The target is a PAS domain-containing protein from Rhodobacterales, and the binder is a 65-residue minibinder. PAS domains are widespread sensing and signaling modules.

Target sequence: MSITRKSHAFILSVRIPLTLADTRQPDAPLVLANPAFEELTGYPLEEVEGHNCRFLQGGIPQPEARSEIRAAIEEEREVQVMLKNRHRDGTVFDNLLFMYPLGEGLFLGSQFRMPATARIDSTIARHQEIVGVANALAEEMAGQRLKINRTSSDAVAQTVRAWMAKGY

Starting binder sequence: SLREELKDQFKILKKYKKKYGYSNEEIIEFLIGALEFLIKMMGSPNPKEIYEENKKFIKEMVKNS

In silico complex, binder last:
């Protein structure tokens, strides 16, 4: 692994779900995932390291999303991709993946689990106003959490890039 | 809070200390790097004071564990 001990420890210890992929190794394996990622996906660190992150897709075909990721890796650019992922317990969820090139073929991956949208059927019309307000509030709260996650992920990537440039 | 974040990150580093062979001196250095990151995220008006106070906190926390 070409990342320094300081950057490795930083990625490991932050409380947002993060992965590190080494795209210069065959099949671009994950070389690090942190405890927040284990909590999000249910997969122990030991089952994650050494594998391409596609295992999180649980066999769900997503060729457009995979093509976007491959293009971003080839072009060494940032990308945001919505993916269906499968938790270790079998639950399918929407994961908004942000990927950040760190240099030297390393990519930082940040994951944000999109909330499941549960809508009460229109046949329960007398509660529609209350349900509408609750759904709008939940969506606003999810949007604020996403903004915080994206801002934090951007900051982590910038910090690690700076440390790598100095040999940390 | 800043100190709660540092405590949480320390718990993780301590949990993986044996696996990655971290020394306590390295853990202090890593947490000081995390402190610099957190101060930058907060946009504090007194970053130097916060840095020095919490650098002492980090050293004491690691020493006393």
């Amino acid at each position: 692994m070409s990342i320094t001990r300081k950057s490795h420890a930083f990625i490991l210890s932050v409380r947002i779900p993060l992965t590190l992929a080494d795209t210069r190794q065959p099949d671009a394996p994950l070389v690090l995932a942190n405890p927040a990622f284990e909590e999000l996906t249910g997969y122990p660190l030991e089952e994650v390291e050494g594998h391409n992150c596609r295992f999180l897709q649980g066999g769900i075909p997503q060729p457009e999303a995979r093509s976007e990721i491959r293009a971003a890796i080839e072009e060494e650019r940032e990308v945001q991709v919505m993916l269906k992922n499968r938790h270790r317990d079998g639950t399918v969820f929407d994961n908004l993946l942000f990927m950040y090139p760190l240099g030297e073929g390393l990519f930082l991956g940040s994951q944000f689990r999109m909330p499941a949208t549960a809508r009460i059927d229109s046949t329960i019309a007398r509660h529609q106003e209350i349900v509408g307000v609750a759904n709008a509030l939940a969506e606003e709260m999810a949007g604020q959490r996403l903004k915080i996650n994206r801002t934090s992920s951007d900051a982590v990537a910038q910090t690690v890039r700076a440390w790598m440039a100095k040999g940390y | 809070s800043l100190r709660e974040e540092l405590k949480d990150q320390f718990k993780i580093l301590k949990k993986y200390k044996k696996k990655y062979g971290y020394s306590n001196e390295e853990i202090i250095e890593f947490l000081i790097g995390a402190l610099e990151f957190l101060i930058k995220m907060m946009g504090s008006p007194n970053p130097k004071e916060i840095y020095e106070e919490n650098k002492k906190f980090i050293k004491e926390m690691v020493k006393n564990s």

The site centers on a helix near the start of the target, running from R5 to S13, and the loop residues V14 and R15 that follow. P35 and L45 add greasy surface, and a later helical stretch, roughly Q128 to E140, also contributes. The site is mixed: A9, F10 and L12 are hydrophobic, while R5, K6 and R15 carry positive charge.

The binder meets it with two helices. On the first, E5 and D8 form salt bridges with target R15, Q9 hydrogen-bonds to S13, and I12, L13, Y16 and Y20 cover the residues around L12. On the second, E26 pairs with R5, while F30, A34 and F37 reach toward F10 and its neighbors.

Structures and binding outcomes here are all computed, and only experiments could confirm them. Each design starts from the template, meaning the best design so far, and its substitutions are kept only if it is predicted to beat that template.

## Y16K

The first substitution swaps an aromatic residue for a charged one. In the template, binder Y16 sits on helix 1 against target L12, P35 and L45. Binding of the target by this binder is predicted to deteriorate sharply after Y16K, so the starting design remains the template. The model gives no reliable placement for the variant, so there are no new contacts to read. A likely reason is that lysine brings a charge to a hydrophobic pocket and offers no ring to fill it.

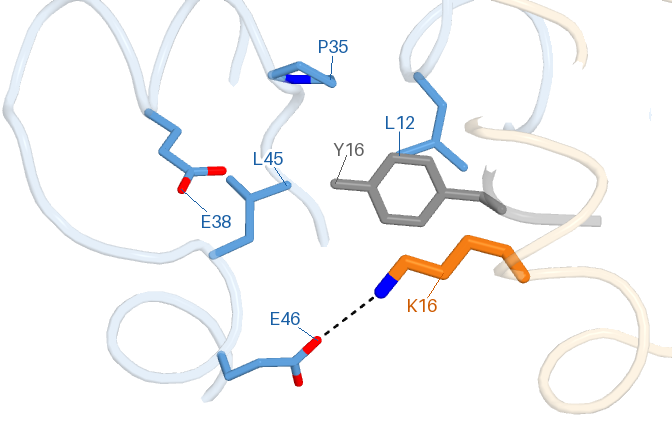
Close-up of Y16K, with the old side chain in gray, the new one in orange and target residues L12, P35, E38, L45 and E46 in blue. In every panel, a dashed line is a polar contact in that particular model; the text counts only contacts that most of the models share.

## D8A with L13N

Two helix 1 residues change together. Binder D8 holds target R15 through a salt bridge, and binder L13 rests on target A9 and S13. The pair is predicted to render the binder much less potent at binding the target, and the template stays as it was. A8 still touches R15 but the salt bridge is gone, N13 only grazes A9 and S13, and binder A34 loses its contact with F10. Lost charge pairing and lost hydrophobic surface could both contribute, and this design can't separate them.

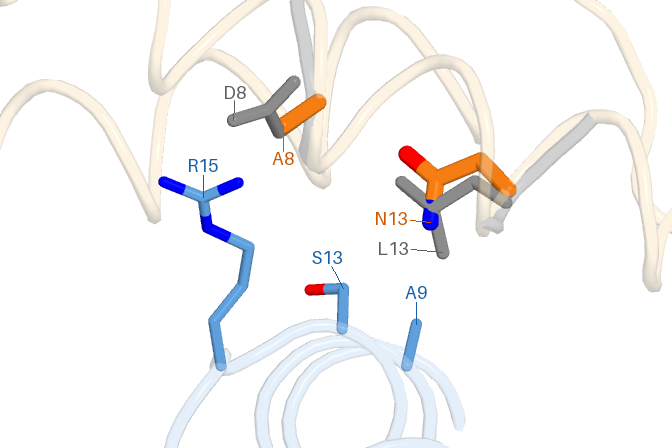
Close-up of D8A and L13N, with target residues A9, S13 and R15.

## A34Y

Binder A34, on helix 2, is a small residue touching target F10. Here it becomes a tyrosine. Here's what A34Y is predicted to do to this binder: it lowers affinity. The template is unchanged. Y34 still contacts F10, but elsewhere binder Y16 loses its contact with L45. One possibility is that the much larger side chain doesn't fit without shifting its surroundings, at a cost to helix 1.

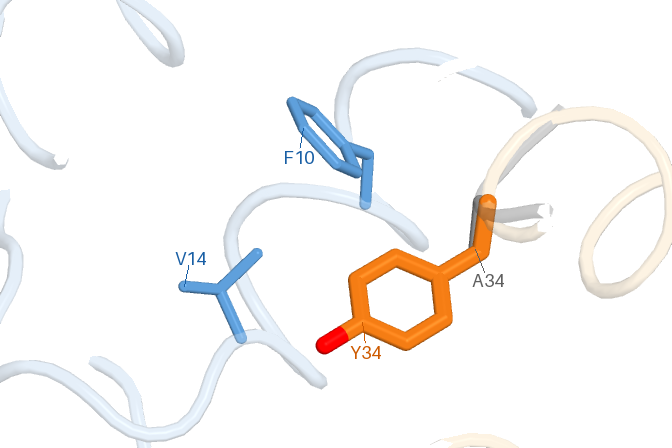
Close-up of A34Y, with target residues F10 and V14.

## Y16F with A34Y

This design repeats A34Y and adds Y16F, which keeps the aromatic ring facing target L12, P35 and L45 but drops its hydroxyl. Versus the template, the pair is predicted to bind worse, so neither substitution is kept. F16 still meets L12 and P35 but not L45. Y34 touches F10 and now V14, while binder D8 loses its close contact with R15 and I12 loses L12. Since A34Y alone was also predicted to be worse, this result says little about Y16F itself.

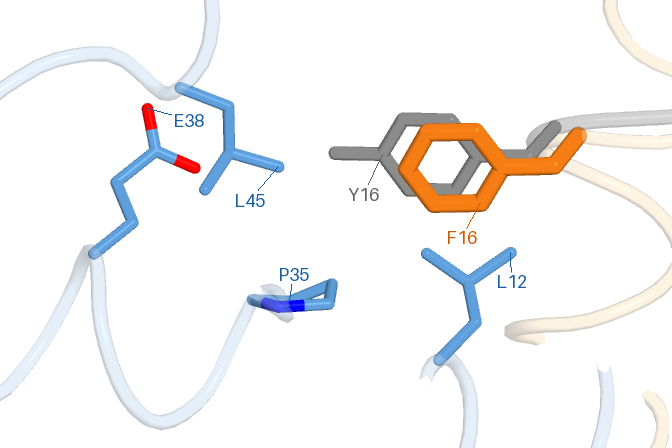
Close-up of Y16F, from the design that also carries A34Y, with target residues L12, P35, E38 and L45.

## Y20E

Binder Y20 lies toward the end of helix 1. Its backbone hydrogen-bonds to target R5, and its side chain covers H8 and L12. The substitution puts a glutamate there. Standing against the template, Y20E is predicted to underperform by a wide margin, and it is dropped. The model can't place this variant with any assurance. Glutamate probably fails because it swaps a broad aromatic surface for a charge beside hydrophobic L12.

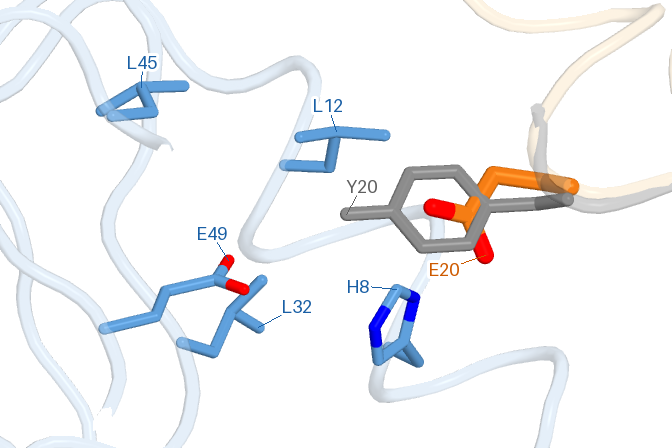
Close-up of Y20E, with target residues H8, L12, L32, L45 and E49.

## D8Y with L13S

Binder positions 8 and 13 change again, this time to tyrosine and serine. As before, D8 provides the salt bridge to target R15 and L13 the contact with A9 and S13. Binding of the target is predicted to deteriorate heavily after this pair, and the template holds. Y8 lies against R15 without a salt bridge, and the new serine hardly meets target S13. Binder Y22 gains a hydrogen bond to H8 and a contact with A9, and E26 touches R5 more closely, but F30 loses R5 and M41 loses A155. As with the earlier pair, losing both the acid and the leucine is a plausible cause, with the shares unknown.

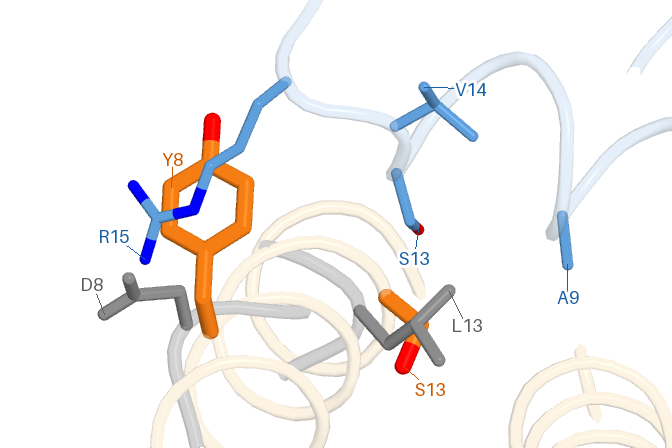
Close-up of D8Y and L13S, with target residues A9, S13, V14 and R15.

## Q9K

Binder Q9 sits on helix 1 and hydrogen-bonds to target S13. Lysine is also polar, but it carries a positive charge. Q9K is predicted to render the binder far less potent at binding the target, so glutamine stays. No dependable pose comes out of the model, which leaves only inference: a positive charge may be unwelcome in a neighborhood that already contains target R15.

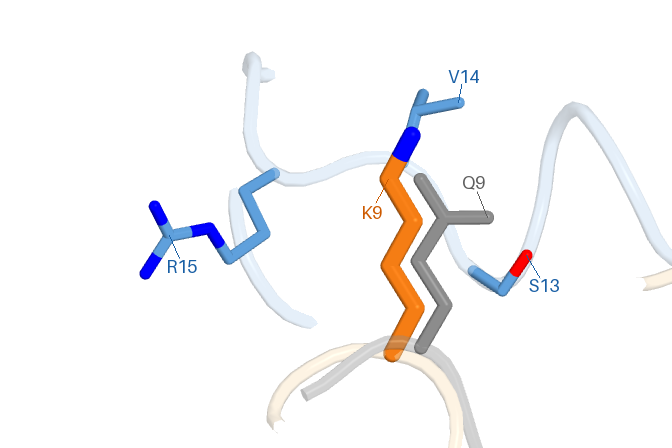
Close-up of Q9K, the variant laid onto the earlier design's pose, with target residues S13, V14 and R15.

## G33F with A34Y

A34Y returns, now beside G33F. In the template, binder G33 has only slight contact with target K6 and W163, and A34 touches F10. Here's what the pair is predicted to do to this binder: it raises affinity. Both substitutions are carried forward into a new template.

F33 covers target K6, F10 and E140, and Y34 keeps its contact with F10. Binder F37 gains G132 and V133, and K40 forms a salt bridge with E139. There are losses too, as I12 gives up L12 and P35, and Y16 gives up L45. The added aromatic surface on helix 2 probably outweighs them. A34Y alone was predicted to be worse, so its value seems to depend on its partner, but G33F was never tried alone.

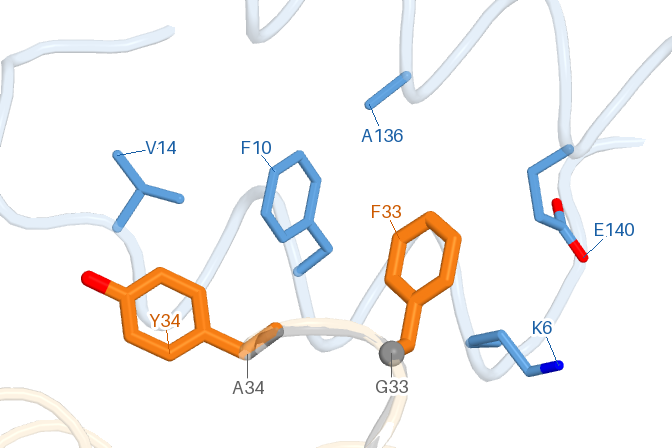
Close-up of G33F and A34Y, the old binder laid onto the new pose, with target residues K6, F10, V14, A136 and E140.

## Y16F

In the new template, binder Y16 touches target L12 and P35. Y16F now comes by itself, removing only the hydroxyl. Versus the template, it is predicted to bind better, and F16 is carried forward. The listed contacts are the same before and after, so they don't account for the gain. A fair guess is that a purely hydrophobic ring is more at ease against leucine and proline than one carrying a polar group.

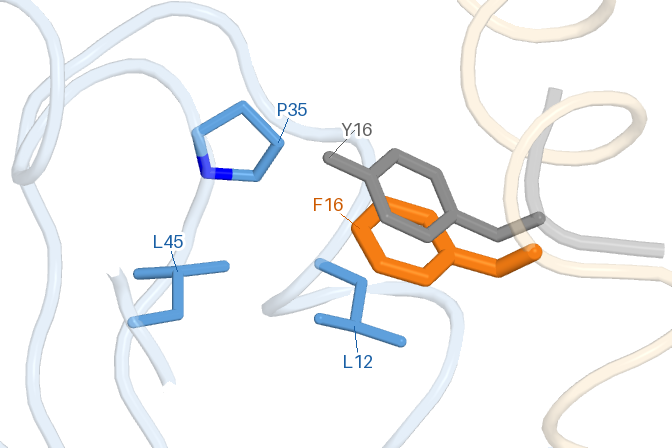
Close-up of Y16F, with target residues L12, P35 and L45.

## F30H

Binder F30, on helix 2, lies across target R5, K6 and A9. The substitution offers histidine, a smaller and more polar ring. Standing against the template, F30H is predicted to fall far short, and phenylalanine is retained. H30 still touches K6 and A9 but loses R5, and neighboring E29 loses its salt bridge with K6. Binder Y22 picks up a hydrogen bond to H8 and a contact with A9, apparently not enough to compensate. The smaller hydrophobic surface is a likely part of the cause.

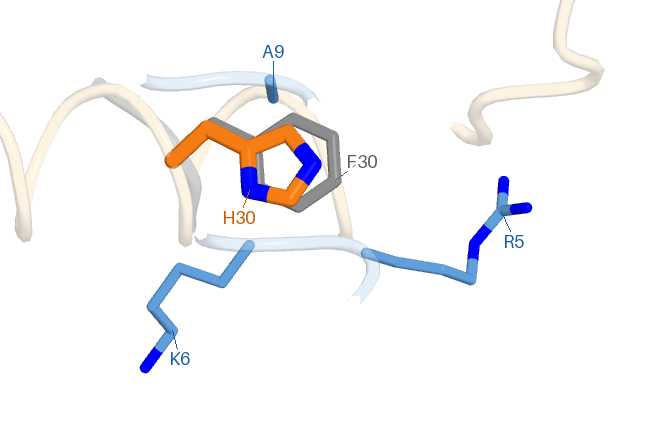
Close-up of F30H, with target residues R5, K6 and A9.

## Y22D

Binder Y22 sits in the loop between the helices, with only light contact to target R5, H8, A9 and L12. Aspartate replaces it here. Binding of the target by this binder is predicted to deteriorate greatly after Y22D, and the template stays put. The variant has no trustworthy modelled pose. Such slight contacts don't explain so large a drop, though replacing a big aromatic residue with a small charged one may disturb more than the interface.

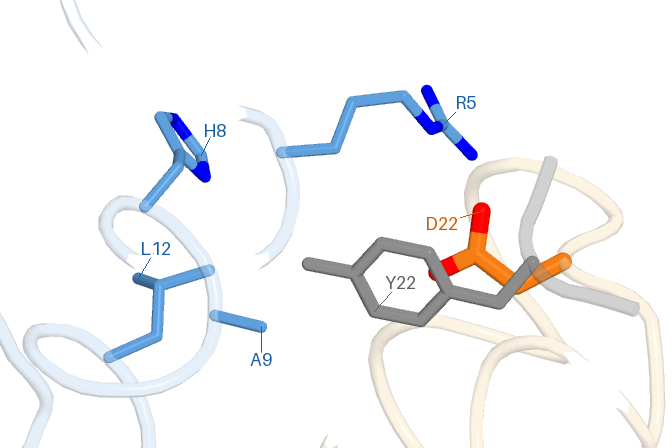
Close-up of Y22D, the variant laid onto the earlier design's pose, with target residues R5, H8, A9 and L12.

## Y22L with F33W

Loop residue Y22 becomes leucine while F33, which covers target K6, F10, A136 and E140, becomes tryptophan. Together they are predicted to make the binder much less potent at binding the target, and neither is kept. Once more the model fails to settle on a believable placement. Tryptophan's extra bulk may be too much at position 33, but the change at Y22 could equally be responsible.

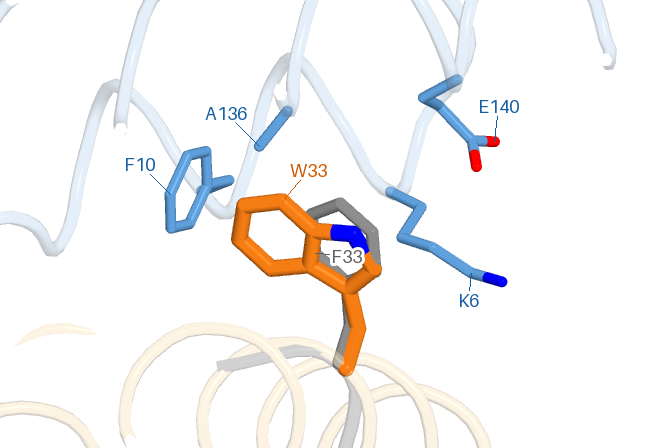
Close-up of F33W, from the design that also carries Y22L, laid onto the earlier design's pose, with target residues K6, F10, A136 and E140.

## G21S with F33M

Binder G21, in the loop, makes slight contact with target R5, and F33 again covers K6, F10, A136 and E140. They become serine and methionine. Here's what the pair is predicted to do to this binder: it lowers affinity, so the template stands. Oddly, M33 touches all the same residues, and S21 gains a backbone hydrogen bond to R5. The contacts don't explain the loss, and the two substitutions can't be judged separately.

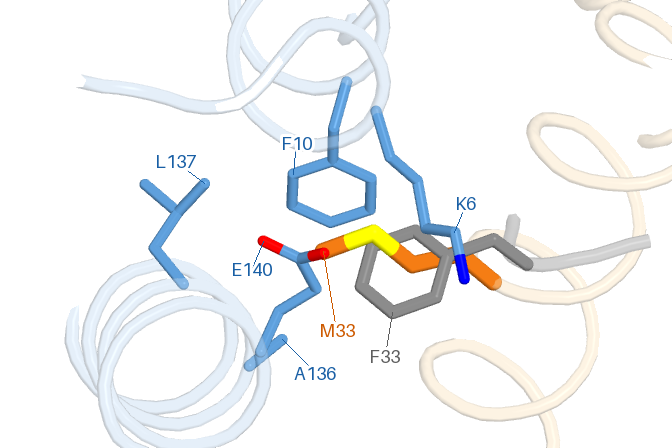
Close-up of F33M, from the design that also carries G21S, with target residues K6, F10, A136, L137 and E140.

## E26Y

Binder E26, on helix 2, forms a salt bridge with target R5. Tyrosine takes its place. Versus the template, E26Y is predicted to bind much worse, and glutamate stays. The modelled pose is too uncertain to interpret. The simplest inference is that a neutral side chain can't replace the negative charge that pairs with R5.

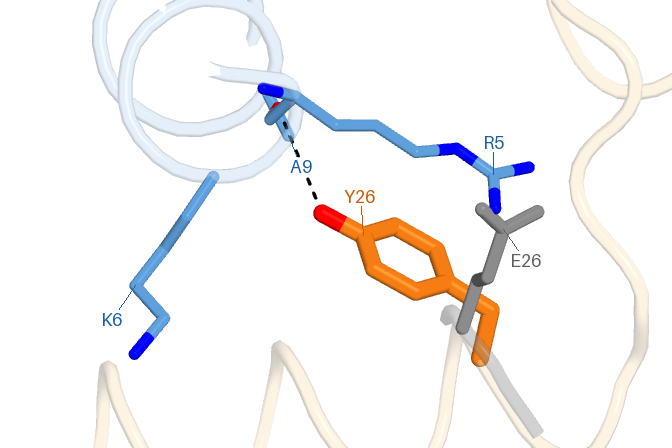
Close-up of E26Y, with target residues R5, K6 and A9.

## Q9L

Attention returns to binder Q9, which in the current template hydrogen-bonds to target S13, including its backbone. Leucine is similar in size but can't form those bonds. Standing against the template, Q9L is predicted to underperform severely, and it is set aside. L9 still touches S13, and binder Y34 gains contacts with S13 and V14, while L13 loses S13. The missing hydrogen bonds are the likeliest explanation.

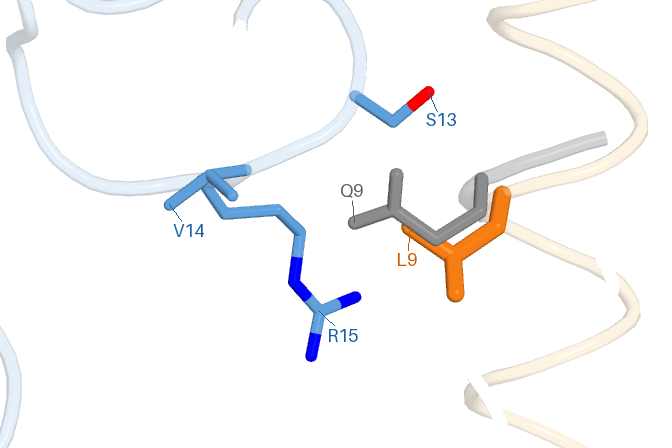
Close-up of Q9L, with target residues S13, V14 and R15.

## Q9H

The same position now receives histidine, which has a ring and can still hydrogen-bond to target S13. Binding of the target by this binder is predicted to improve after Q9H, and H9 joins the template. The side chain keeps its hydrogen bond to the S13 backbone, gives up the other bond to S13, and adds contact with V14. Histidine probably suits the spot because it combines polarity with a broader surface.

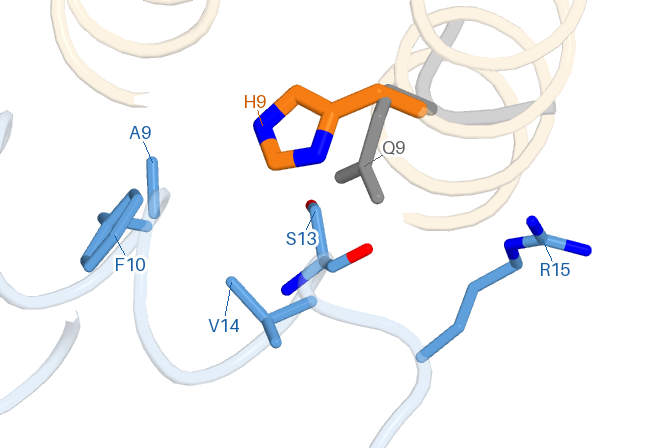
Close-up of Q9H, with target residues A9, F10, S13, V14 and R15.

## E29D

Binder E29, on helix 2, touches target K6 and forms a salt bridge with it. Aspartate keeps the charge on a shorter side chain. E29D is predicted to render the binder neither more nor less potent at binding the target, and the template keeps its glutamate. D29 retains the salt bridge but loses some of the closer contact. Preserving the charge may be what matters most here.

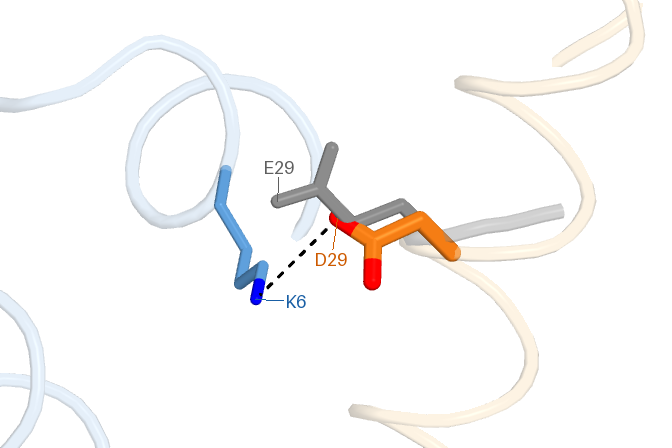
Close-up of E29D, with target residue K6.

## E29M

Now the same glutamate, with its salt bridge to target K6, becomes methionine, which has similar length but no charge. Here's what E29M is predicted to do to this binder: it lowers affinity by a large amount. Glutamate remains in the template. M29 still touches K6, but the salt bridge is gone, and binder F33 loses its contact with A136. Set beside E29D, this suggests that K6 needs a negative partner more than a merely close one.

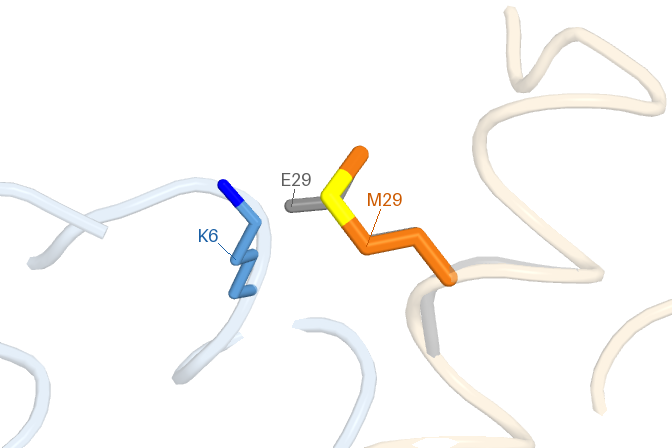
Close-up of E29M, the old binder laid onto the new pose, with target residue K6.

## M41N

Binder M41, far along helix 2, has slight contact with target Q128, E129 and G132. Asparagine is shorter and polar. Versus the template, M41N is predicted to bind worse, so methionine stays. N41 is left with only a faint contact to G132. Lost hydrophobic surface may play a part, but contacts this thin don't explain much.

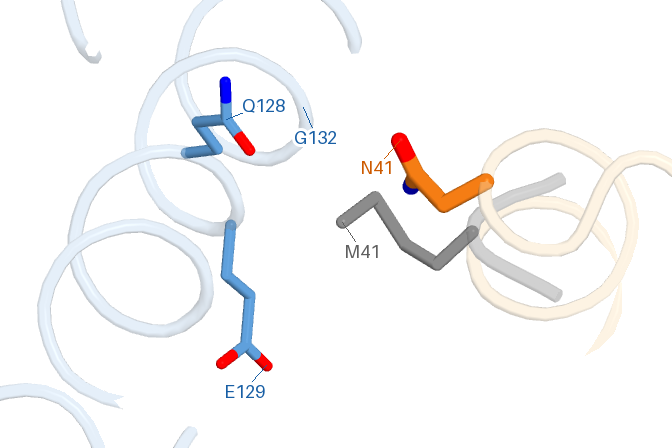
Close-up of M41N, with target residues Q128, E129 and G132.

## The design that comes out on top

The best design overall is the one that gained Q9H, on top of G33F, A34Y and Y16F. It is predicted to bind far better than the starting design.

Final binder sequence: SLREELKDHFKILKKFKKKYGYSNEEIIEFLIFYLEFLIKMMGSPNPKEIYEENKKFIKEMVKNS

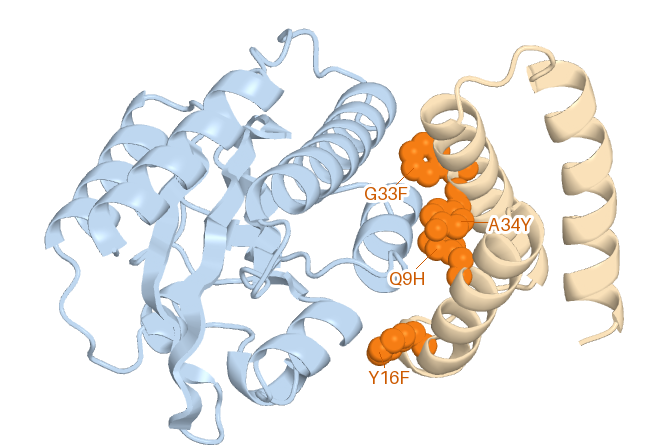
The whole final complex, with the target in pale blue, the binder in pale orange and the side chains that differ from the start as orange spheres.

## What this target wants from a binder

The predictions favor a binder that matches the site's mixed character. Target R5 and K6 call for acids. E26 serves R5, and position 29 appears to tolerate glutamate or aspartate but not methionine. D8 pairs with R15, and both designs that removed it were predicted to be far worse, though L13 changed each time.

Between those charges, the site favors hydrophobic and aromatic surface. Position 16 wants a ring against L12 and P35, with phenylalanine favored over tyrosine in the later template and lysine strongly disfavored. Y20 and F30 look best left aromatic. On helix 2, F33 and Y34 work as a pair around K6 and F10. Tyrosine at 34 was not favored without F33, while methionine and tryptophan at 33 were tested only alongside loop changes, so the doubt there remains.

Position 9 is more particular. It seems to want a side chain that can hydrogen-bond to S13 without lysine's full charge, and histidine is favored over glutamine, with leucine far behind.

What to avoid is charge against the L12 surface, neutral replacements for the acids facing R5 and K6, and casual changes to Y22 in the loop, where aspartate was predicted to be very costly despite slight contacts.